Client: The target is the DUF6795 domain-containing protein from Paucibacter aquatile: MANSSPLVIFSQVKGTVLEQGRAVVGAVIERQVEWNDEKSTDRAKTAADGSFVLPALTRKASLLDRLLPSEPMVKQTILILHEGKSYKAWYFFKRNYKDNGELDGRPIQMVCRLEREPAKHGEVFGICELQ

The starting antibody Fv, numbered sequentially along each chain, is: VH: QVQLVQSGAEVKKPGASVKVSCKASGYISPKLRFSWVRQAPGQGLEWMGVISLGGSANYAQKLQGRVTMTTDTSTSTAYMELRSLRSDDTAVYYCARSHNKRFGVWGQGTTVTVSS VL: DIQMTQSPSSLSASVGDRVTITCRASEDIELELSWYQQKPGKAPKLLIYAADYLRTGVPSRFSGSGSGTDFTLTISSLQPEDFATYYCQQWDGPTTFGQGTKLEIK

Modelled complex:
């Protein structure tokens, strides 16, 4: 099989977690993905400056995937877990397999303030501000 | 790309069983999932359960114990069997492809009439 | 199970009208909602999924909105072929449908 471009299921996410302006250190960043009725989960932790990185999730493009003209849909969820509480950082339905296709080519960079209420930022739902 | 064709109408007496088939054709994913939805005359849609091709089923709690869903992977066919039929089981029974939180492809429906 | 309540149960409207149908979930379902159209004697047809994403091939006069517990289907300029019953469906738990809204054209 010739190498085809991988399907980007979730583009790279860079973010910072703050509470009352202070870095939230060691919070668990839980990413959940549902694609083709399969669920997967991975995790990262915030660093001393409150920063985190979730690497891009990709899948190999099979012949099936190229022939399926079905509308692409990946359910994307990021939760911030800190001190027994769960915060909705990102809820989005990605309609393409393009790198950074969630935000029409813009890299995902966000600041998540734990004291904020979840809201819509464009088509993204959660507590984080998109940069 | 996938098409769902259901078996024909059935007339049954109370206490009998009915088995409706749903054959998938066209482009078939190995992870194809079939949901069954019924609709009594003049009523809304009622989800009955779901089964993966070659996998196990999950049933609506109301129907647990009376319904069995199976598949035949060699023919890409799902089956729904409803037992101990009552007159209020009279409905159109649909199969639908359950994919990515939606029913994008539906069978044509199978009318089951339960009468004495 | 999550209860889905549609309003109104039925309505009449004229061609060209803006029509709004609402759906309320008994608990927060985030964006896990789809809308279907069903004409008499036919299987339901998917219109909108993920609350506000219009399925390819559905006319642009249809739109969805909402999140959490309150959701709306809007037809911006009603056409004669839009006579149908409309259903919402939640996907956050075991899937359930609203009871339907019958749209009659005057």
């Amino acid at each position: 099989m010739a190498n085809s471009s991988p399907l980007v299921i979730f583009s790279q996410v860079k973010g910072t977690v703050l509470e009352q302006g202070r870095a939230v250190v060691g919070a668990v960043i839980e990413r959940q993905v549902e694609w083709n009725d399969e669920k997967s989960t991975d995790r990262a932790k915030t660093a001393a400056d409150g920063s985190f990185v979730l690497p891009a999730l990709t899948r190999k493009a099979s012949l099936l995937d190229r022939l399926l003209p079905s509308e692409p849909m990946v359910k994307q969820t990021i939760l911030i877990l800190h001190e027994g509480k769960s915060y909705k950082a990102w809820y989005f339905f990605k309609r393409n397999y393009k790198d950074n296709g969630e935000l029409d080519g813009r890299p995902i960079q966000m600041v998540c303030r734990l004291e904020r209420e979840p809201a819509k930022h464009g088509e993204v739902f959660g507590i984080c501000e998109l940069q | 790309q996938v098409q769902l064709v259901q078996s024909g109408a059935e007339v049954k007496k109370p206490g009998a069983s009915v088995k409706v088939s749903c054959k998938a054709s066209g482009y078939i994913s190995p992870k194809l999932r079939f949901s069954w939805v019924r609709q009594a005359p003049g009523q809304g849609l009622e989800w009955m359960g779901v089964i993966s091709l070659g996998g196990s089923a999950n049933y609506a709690q109301k129907l647990q114990g009376r319904v069995t869903m199976t598949t035949d992977t060699s023919t890409s066919t799902a089956y729904m069997e409803l037992r101990s039929l009552r007159s209020d089981d009279t409905a159109v029974y649909y199969c639908a492809r359950s994919h990515n939180k939606r029913f994008g492809v539906w069978g044509q429906g199978t009318t089951v009439t339960v009468s004495s | 199970d999550i209860q889905m309540t549609q309003s109104p149960s039925s309505l009449s409207a004229s061609v060209g009208d803006r029509v709004t149908i609402t759906c309320r979930a008994s608990e927060d379902i985030e964006l896990e909602l789809s809308w279907y159209q069903q004409k008499p004697g036919k299987a339901p047809k998917l219109l909108i999924y993920a609350a506000d994403y219009l399925r390819t091939g559905v006319p642009s006069r249809f739109s969805g909105s909402g999140s959490g517990t309150d959701f709306t289907l809007t037809i911006s300029s009603l056409q004669p072929e839009d006579f149908a019953t409309y259903y919402c469906q939640q996907w956050d738990g075991p899937t359930t449908f609203g009871q339907g809204t019958k749209l009659e054209i005057k």

Consultant: All structures and binding changes here are computed, not measured in a lab.

Client: Trial 1 is H:p.Pro30Leu + L:p.Glu32Tyr, with H: and L: marking the binder's heavy and light chains and target residues left unprefixed. The start has no reliable pose, so neither CDR1 residue has known partners. Is this variant a poorer binder?

Consultant: Yes, it is predicted to be poorer. Its placement is also uncertain, so contacts cannot say why.

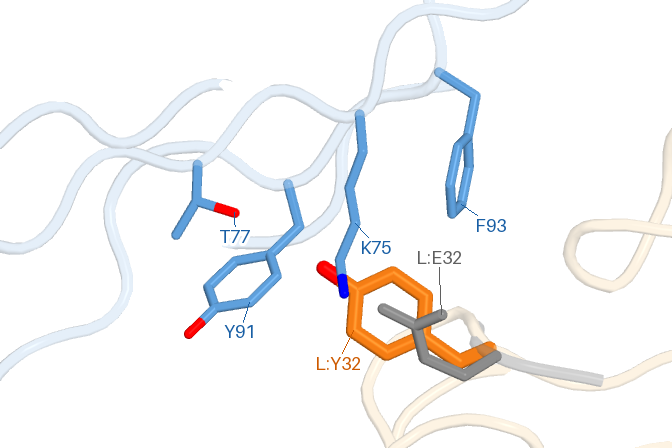
L:p.Glu32Tyr near target Lys75, Tyr91 and Phe93, with the old side chain gray, the new one orange and target residues blue. Each close-up shows one of several predicted models, with close polar atoms joined by dashes; the text goes by what most predictions agree on, which may be fewer bonds.

Client: If H:p.Arg33Ile + L:p.Leu31Val + L:p.Tyr53Arg, in CDR-H1, CDR-L1 and CDR-L2, were the only difference from the start, would binding remain the same?

Consultant: No, modelled binding would decrease. Again, no dependable pose emerges.

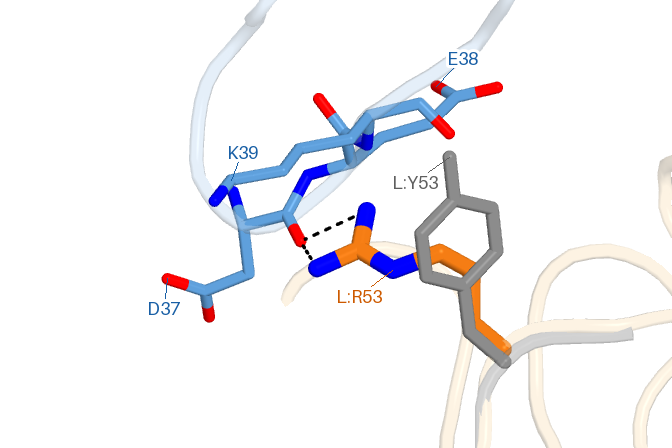
L:p.Tyr53Arg near target Asp37, Glu38 and Lys39, with the old binder laid onto the new pose.

Client: What happens to affinity with L:p.Ala50Lys + L:p.Tyr53Ile, both in CDR-L2?

Consultant: Predicted affinity falls, with no trustworthy contacts to explain it.

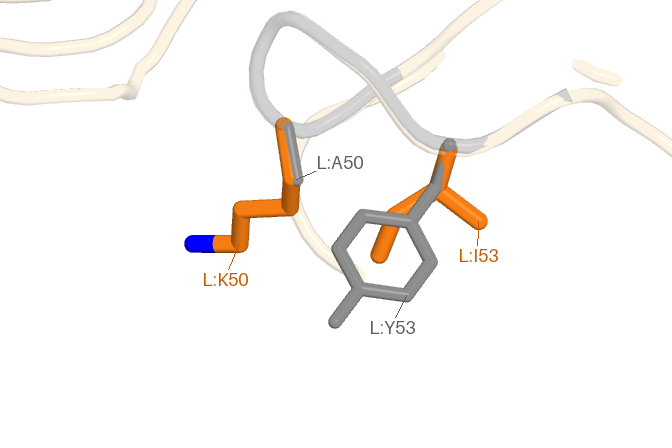
L:p.Ala50Lys + L:p.Tyr53Ile, with the old binder laid onto the new pose and no target residue close enough to draw.

Client: Trial 4 is L:p.Leu31Met + L:p.Tyr49Arg + L:p.Arg55Met, in CDR-L1, the framework and CDR-L2. Does it bind less well?

Consultant: Yes, by prediction. The binding mode is still unresolved, and the start remains the current lead.

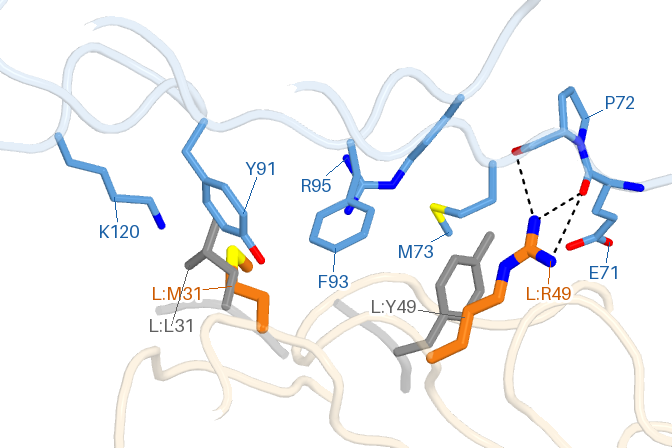
L:p.Leu31Met + L:p.Tyr49Arg near target Glu71, Met73, Tyr91 and Phe93.

Client: With only L:p.Glu30Ile + L:p.Tyr53Pro, in CDR-L1 and CDR-L2, would binding stay the same?

Consultant: No, computed binding would increase, and this becomes the current lead. A credible pose appears, with L:Ile30 against Lys88, Tyr91 and Phe125, and L:Pro53 against Arg95. A hydrophobic side chain plausibly suits that aromatic patch better than glutamate, though neither change is tested alone.

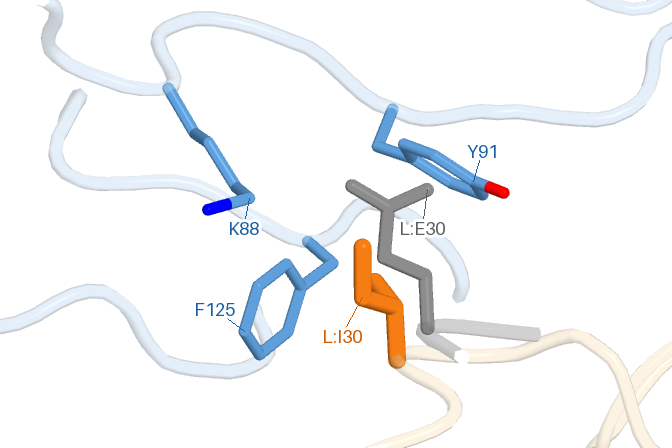
L:p.Glu30Ile with target Lys88, Tyr91 and Phe125.

Client: Trial 6 is L:p.Pro53Gln + L:p.Arg55His. The proline rests on Arg95, and the arginine forms a salt bridge with Glu71. What happens to affinity?

Consultant: Predicted affinity falls sharply, and the pose becomes unreliable. Histidine is shorter and mostly neutral, so it probably cannot keep the salt bridge, but replacing the proline may also matter.

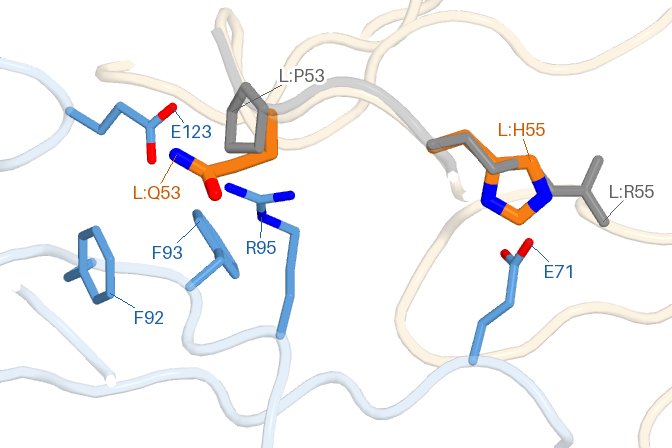
L:p.Pro53Gln + L:p.Arg55His near target Glu71, Phe93 and Arg95, with the variant laid onto the earlier design's pose.

Client: Trial 7 is H:p.Lys31Asn + L:p.Tyr49Asn. The CDR-H1 lysine pairs with Glu38, while the tyrosine hydrogen-bonds to Glu71 and packs against it, Met73 and Arg95. Is this a poorer binder?

Consultant: Yes, it is expected to be, and it has no settled pose. Asparagine offers neither the lysine's charge nor the tyrosine's broad ring, and either loss could be responsible.

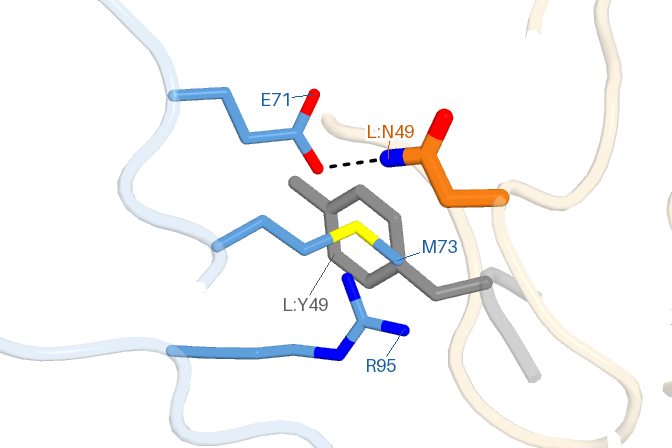
L:p.Tyr49Asn near target Glu71, Met73 and Arg95.

Client: In H:p.Lys31Ser + H:p.Arg33Gln, the lysine is again Glu38's partner, and the arginine only grazes Asp37. Would binding be unchanged?

Consultant: No, modelled binding would drop steeply, leaving the pose uncertain. Removing two positive charges beside an acidic target loop is a likely cause.

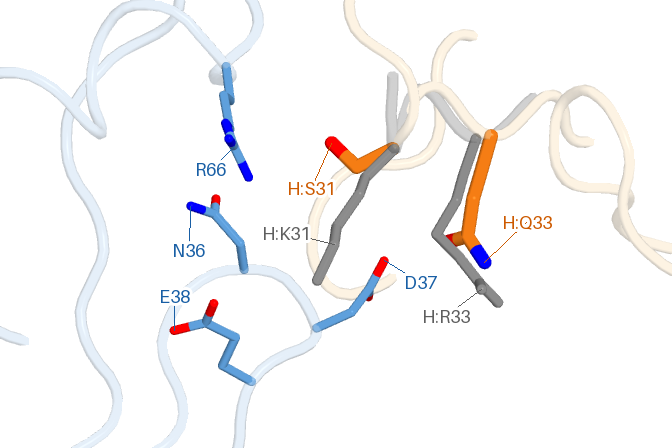
H:p.Lys31Ser + H:p.Arg33Gln near target Asn36, Asp37 and Glu38.

Client: Trial 9 is H:p.Asn100Asp + L:p.Pro53Tyr. The CDR-H3 asparagine just brushes Glu34, Asp37 and Met73, and the proline lies on Arg95. How does affinity respond?

Consultant: Predicted affinity rises greatly, making this the current lead. H:Asp100 packs against Trp35 and Asn36 and hydrogen-bonds to the backbone of Asn36 and Asp37. Carboxylates accept backbone hydrogen bonds well, which may outweigh repulsion from Asp37. The restored L:Tyr53 lies against Phe93 and Arg95 and hydrogen-bonds to Glu123 and the Phe93 backbone. Elsewhere, H:Arg97 gains a bond to the Leu68 backbone, while light-chain contacts with Lys120 disappear. The two changes' contributions cannot be separated.

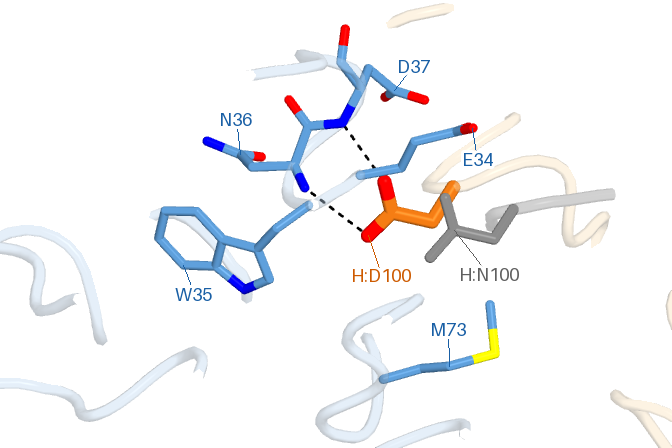
H:p.Asn100Asp with target Trp35, Asn36 and Asp37.

Client: Trial 10 is L:p.Glu32Trp + L:p.Tyr53Phe. The glutamate forms a salt bridge with Lys75 and a hydrogen bond with Tyr91, and the tyrosine bonds to Phe93 and Glu123. Is binding poorer?

Consultant: Yes, far poorer in the prediction. L:Trp32 touches Lys75, Tyr91 and Phe93, and L:Phe53 touches Phe93, Arg95 and Glu123, but their polar bonds are gone. The pose shifts, and H:Arg97 and H:His99 lose hydrogen bonds too. Packing alone apparently cannot replace those interactions.

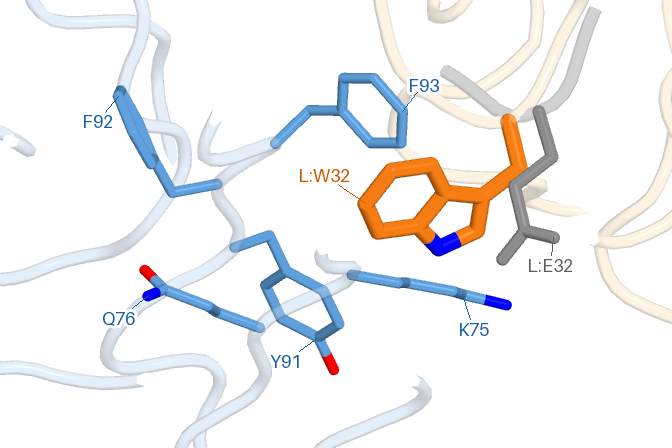
L:p.Glu32Trp with target Lys75, Tyr91 and Phe93.

Client: Trial 11 is H:p.Pro30Ile + H:p.Arg102Lys + L:p.Glu32Phe. The proline skims Arg66, the CDR-H3 arginine bonds to the Glu71 backbone and packs against Met73, and the glutamate holds Lys75 and Tyr91. Would binding stay the same?

Consultant: No, computed binding would decrease greatly, with no convincing pose. All three variants with an aromatic residue replacing L:Glu32 fare worse, suggesting its charge matters, although each carries other changes. Lysine may also be a poor substitute for arginine's hydrogen-bonding group.

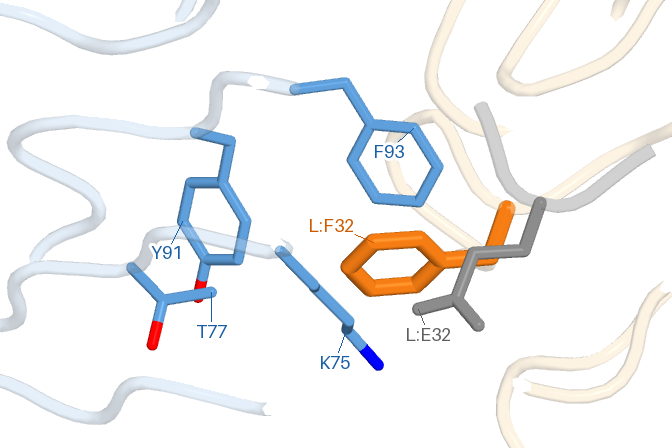
L:p.Glu32Phe near target Lys75, Tyr91 and Phe93.

Client: What happens with H:p.Arg33Val + H:p.Arg102Phe + L:p.Tyr53Arg? In the current lead, H:Arg33 has a salt bridge to Asp37, H:Arg102 meets Glu71 and Met73, and L:Tyr53 meets Phe93, Arg95 and Glu123.

Consultant: Predicted affinity falls a long way, and the pose moves. H:Val33 makes no lasting contact, and H:Phe102 packs against Met73 and Phe93 without the Glu71 bond. L:Arg53 keeps the Phe93 backbone bond and pairs with Glu123, but sits near the like-charged Arg95. Lost polar anchors and repulsion may both contribute.

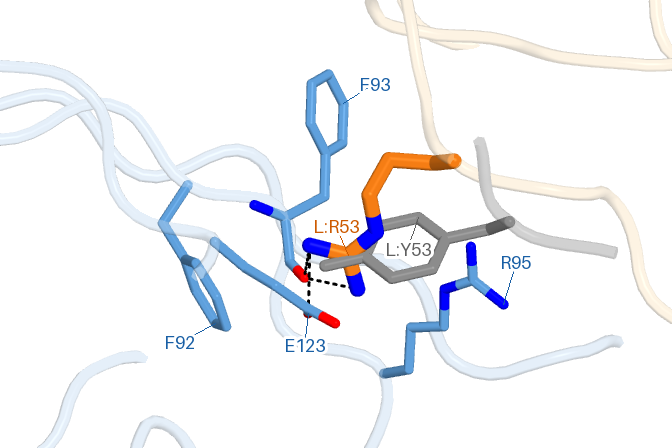
L:p.Tyr53Arg with target Phe93, Arg95 and Glu123.

Client: Trial 13 is H:p.Arg33Glu + H:p.Asp100Glu + L:p.Tyr53Phe. The arginine pairs with Asp37, the aspartate grips the Asn36 and Asp37 backbone, and the tyrosine bonds to Phe93 and Glu123. Is this a weaker binder?

Consultant: Yes, it is predicted to be much weaker, and cannot be placed reliably. H:Glu33 could repel Asp37, H:Glu100 may be too long for the backbone grip, and L:Phe53 lacks the hydroxyl.

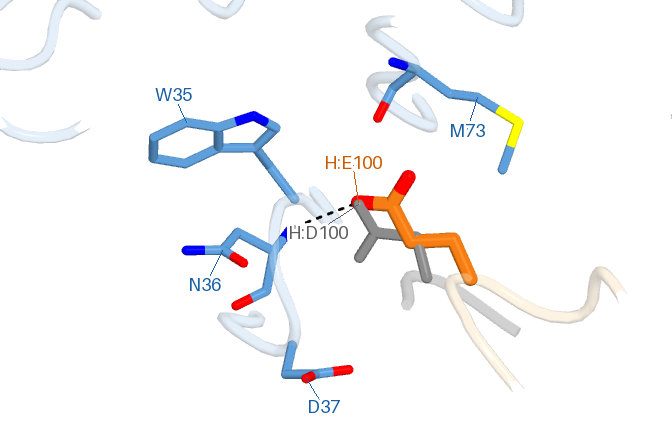
H:p.Asp100Glu near target Trp35, Asn36 and Asp37.

Client: Trial 14 is H:p.Ile28Thr + H:p.Pro30Ile + L:p.Ile30Leu. In CDR-H1, the isoleucine has no consistent contact and the proline skims Arg66, while L:Ile30 packs against Lys88, Tyr91 and Phe125. Would binding remain the same?

Consultant: No, modelled binding would increase, and this becomes the current lead. Neither new heavy-chain residue holds the target, and L:Leu30 touches only Tyr91, so their own contacts do not explain the gain. Nearby H:Tyr27 now packs against Asp65 and hydrogen-bonds to it, so the benefit may come indirectly, from CDR-H1 settling differently.

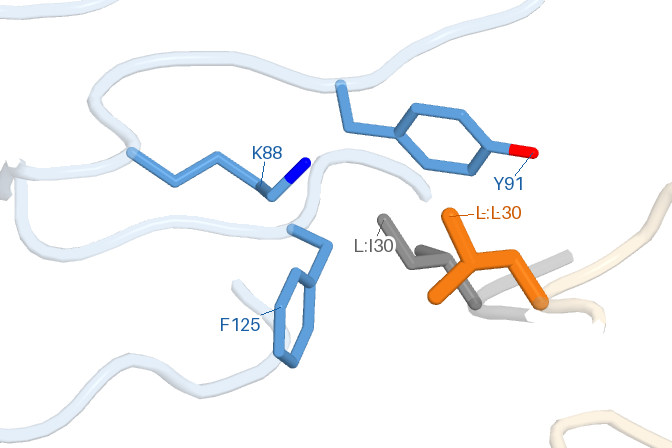
L:p.Ile30Leu with target Lys88, Tyr91 and Phe125.

Client: Trial 15 is H:p.Arg33Gln + L:p.Leu31Ile. The arginine pairs with Asp37, and the leucine packs against Tyr91 and Phe93. What happens to affinity?

Consultant: Predicted affinity falls. H:Gln33 still touches Asp37 but forms no salt bridge, and L:Ile31 keeps only Phe93. L:Leu30 gains Phe125, while L:Ala50 loses Phe93. The missing charge and a poorer fit of the β-branched isoleucine are both plausible causes.

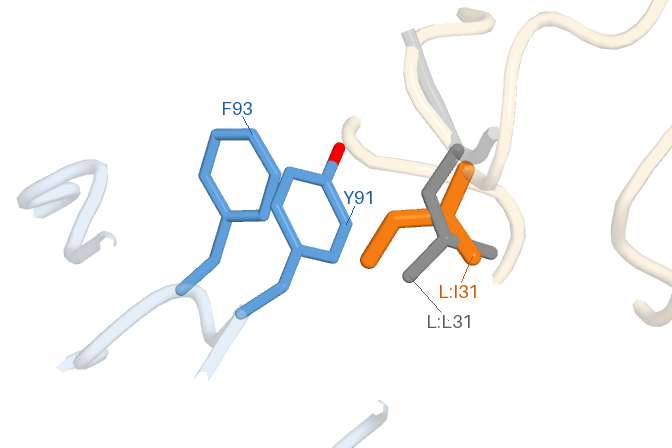
L:p.Leu31Ile with target Tyr91 and Phe93.

Client: Which design is best overall?

Consultant: The one from trial 14, with a confidently modelled interface and far better predicted binding than the start. It carries H:p.Ile28Thr + H:p.Pro30Ile + H:p.Asn100Asp + L:p.Glu30Leu: VH: QVQLVQSGAEVKKPGASVKVSCKASGYTSIKLRFSWVRQAPGQGLEWMGVISLGGSANYAQKLQGRVTMTTDTSTSTAYMELRSLRSDDTAVYYCARSHDKRFGVWGQGTTVTVSS VL: DIQMTQSPSSLSASVGDRVTITCRASEDILLELSWYQQKPGKAPKLLIYAADYLRTGVPSRFSGSGSGTDFTLTISSLQPEDFATYYCQQWDGPTTFGQGTKLEIK

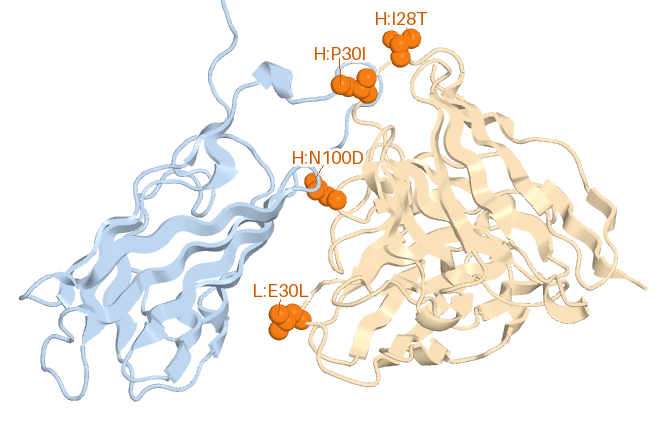
The final complex, with the target pale blue, the binder pale orange and side chains that differ from the start as orange spheres.

Client: What does this target want from a binder?

Consultant: The predictions favor hydrophobic packing surrounded by well-matched polar groups, though every trial combines changes, so individual preferences are inferred.

On the target's strands, Tyr91 and Phe93 suit leucines at L:30 and L:31, with L:Ala50 and L:Trp91 also covering Phe93. Lys75 favors an acid at L:32, and the Phe93 backbone and Arg95 suit tyrosine at L:53.

The loop around Asp37 favors a short carboxylate at H:100 for its backbone and arginine at H:33 for its charge. The stretch from Asp65 to Met73 suits side chains that both pack and hydrogen-bond: H:Tyr27, H:Arg97, H:His99, H:Arg102 and L:Tyr49.

The predictions argue against neutralizing or reversing the charge at H:33, putting aromatics at L:32, or removing the L:Tyr53 hydroxyl. Even conservative swaps at H:100, H:102 and L:31 appear only in variants expected to bind less well.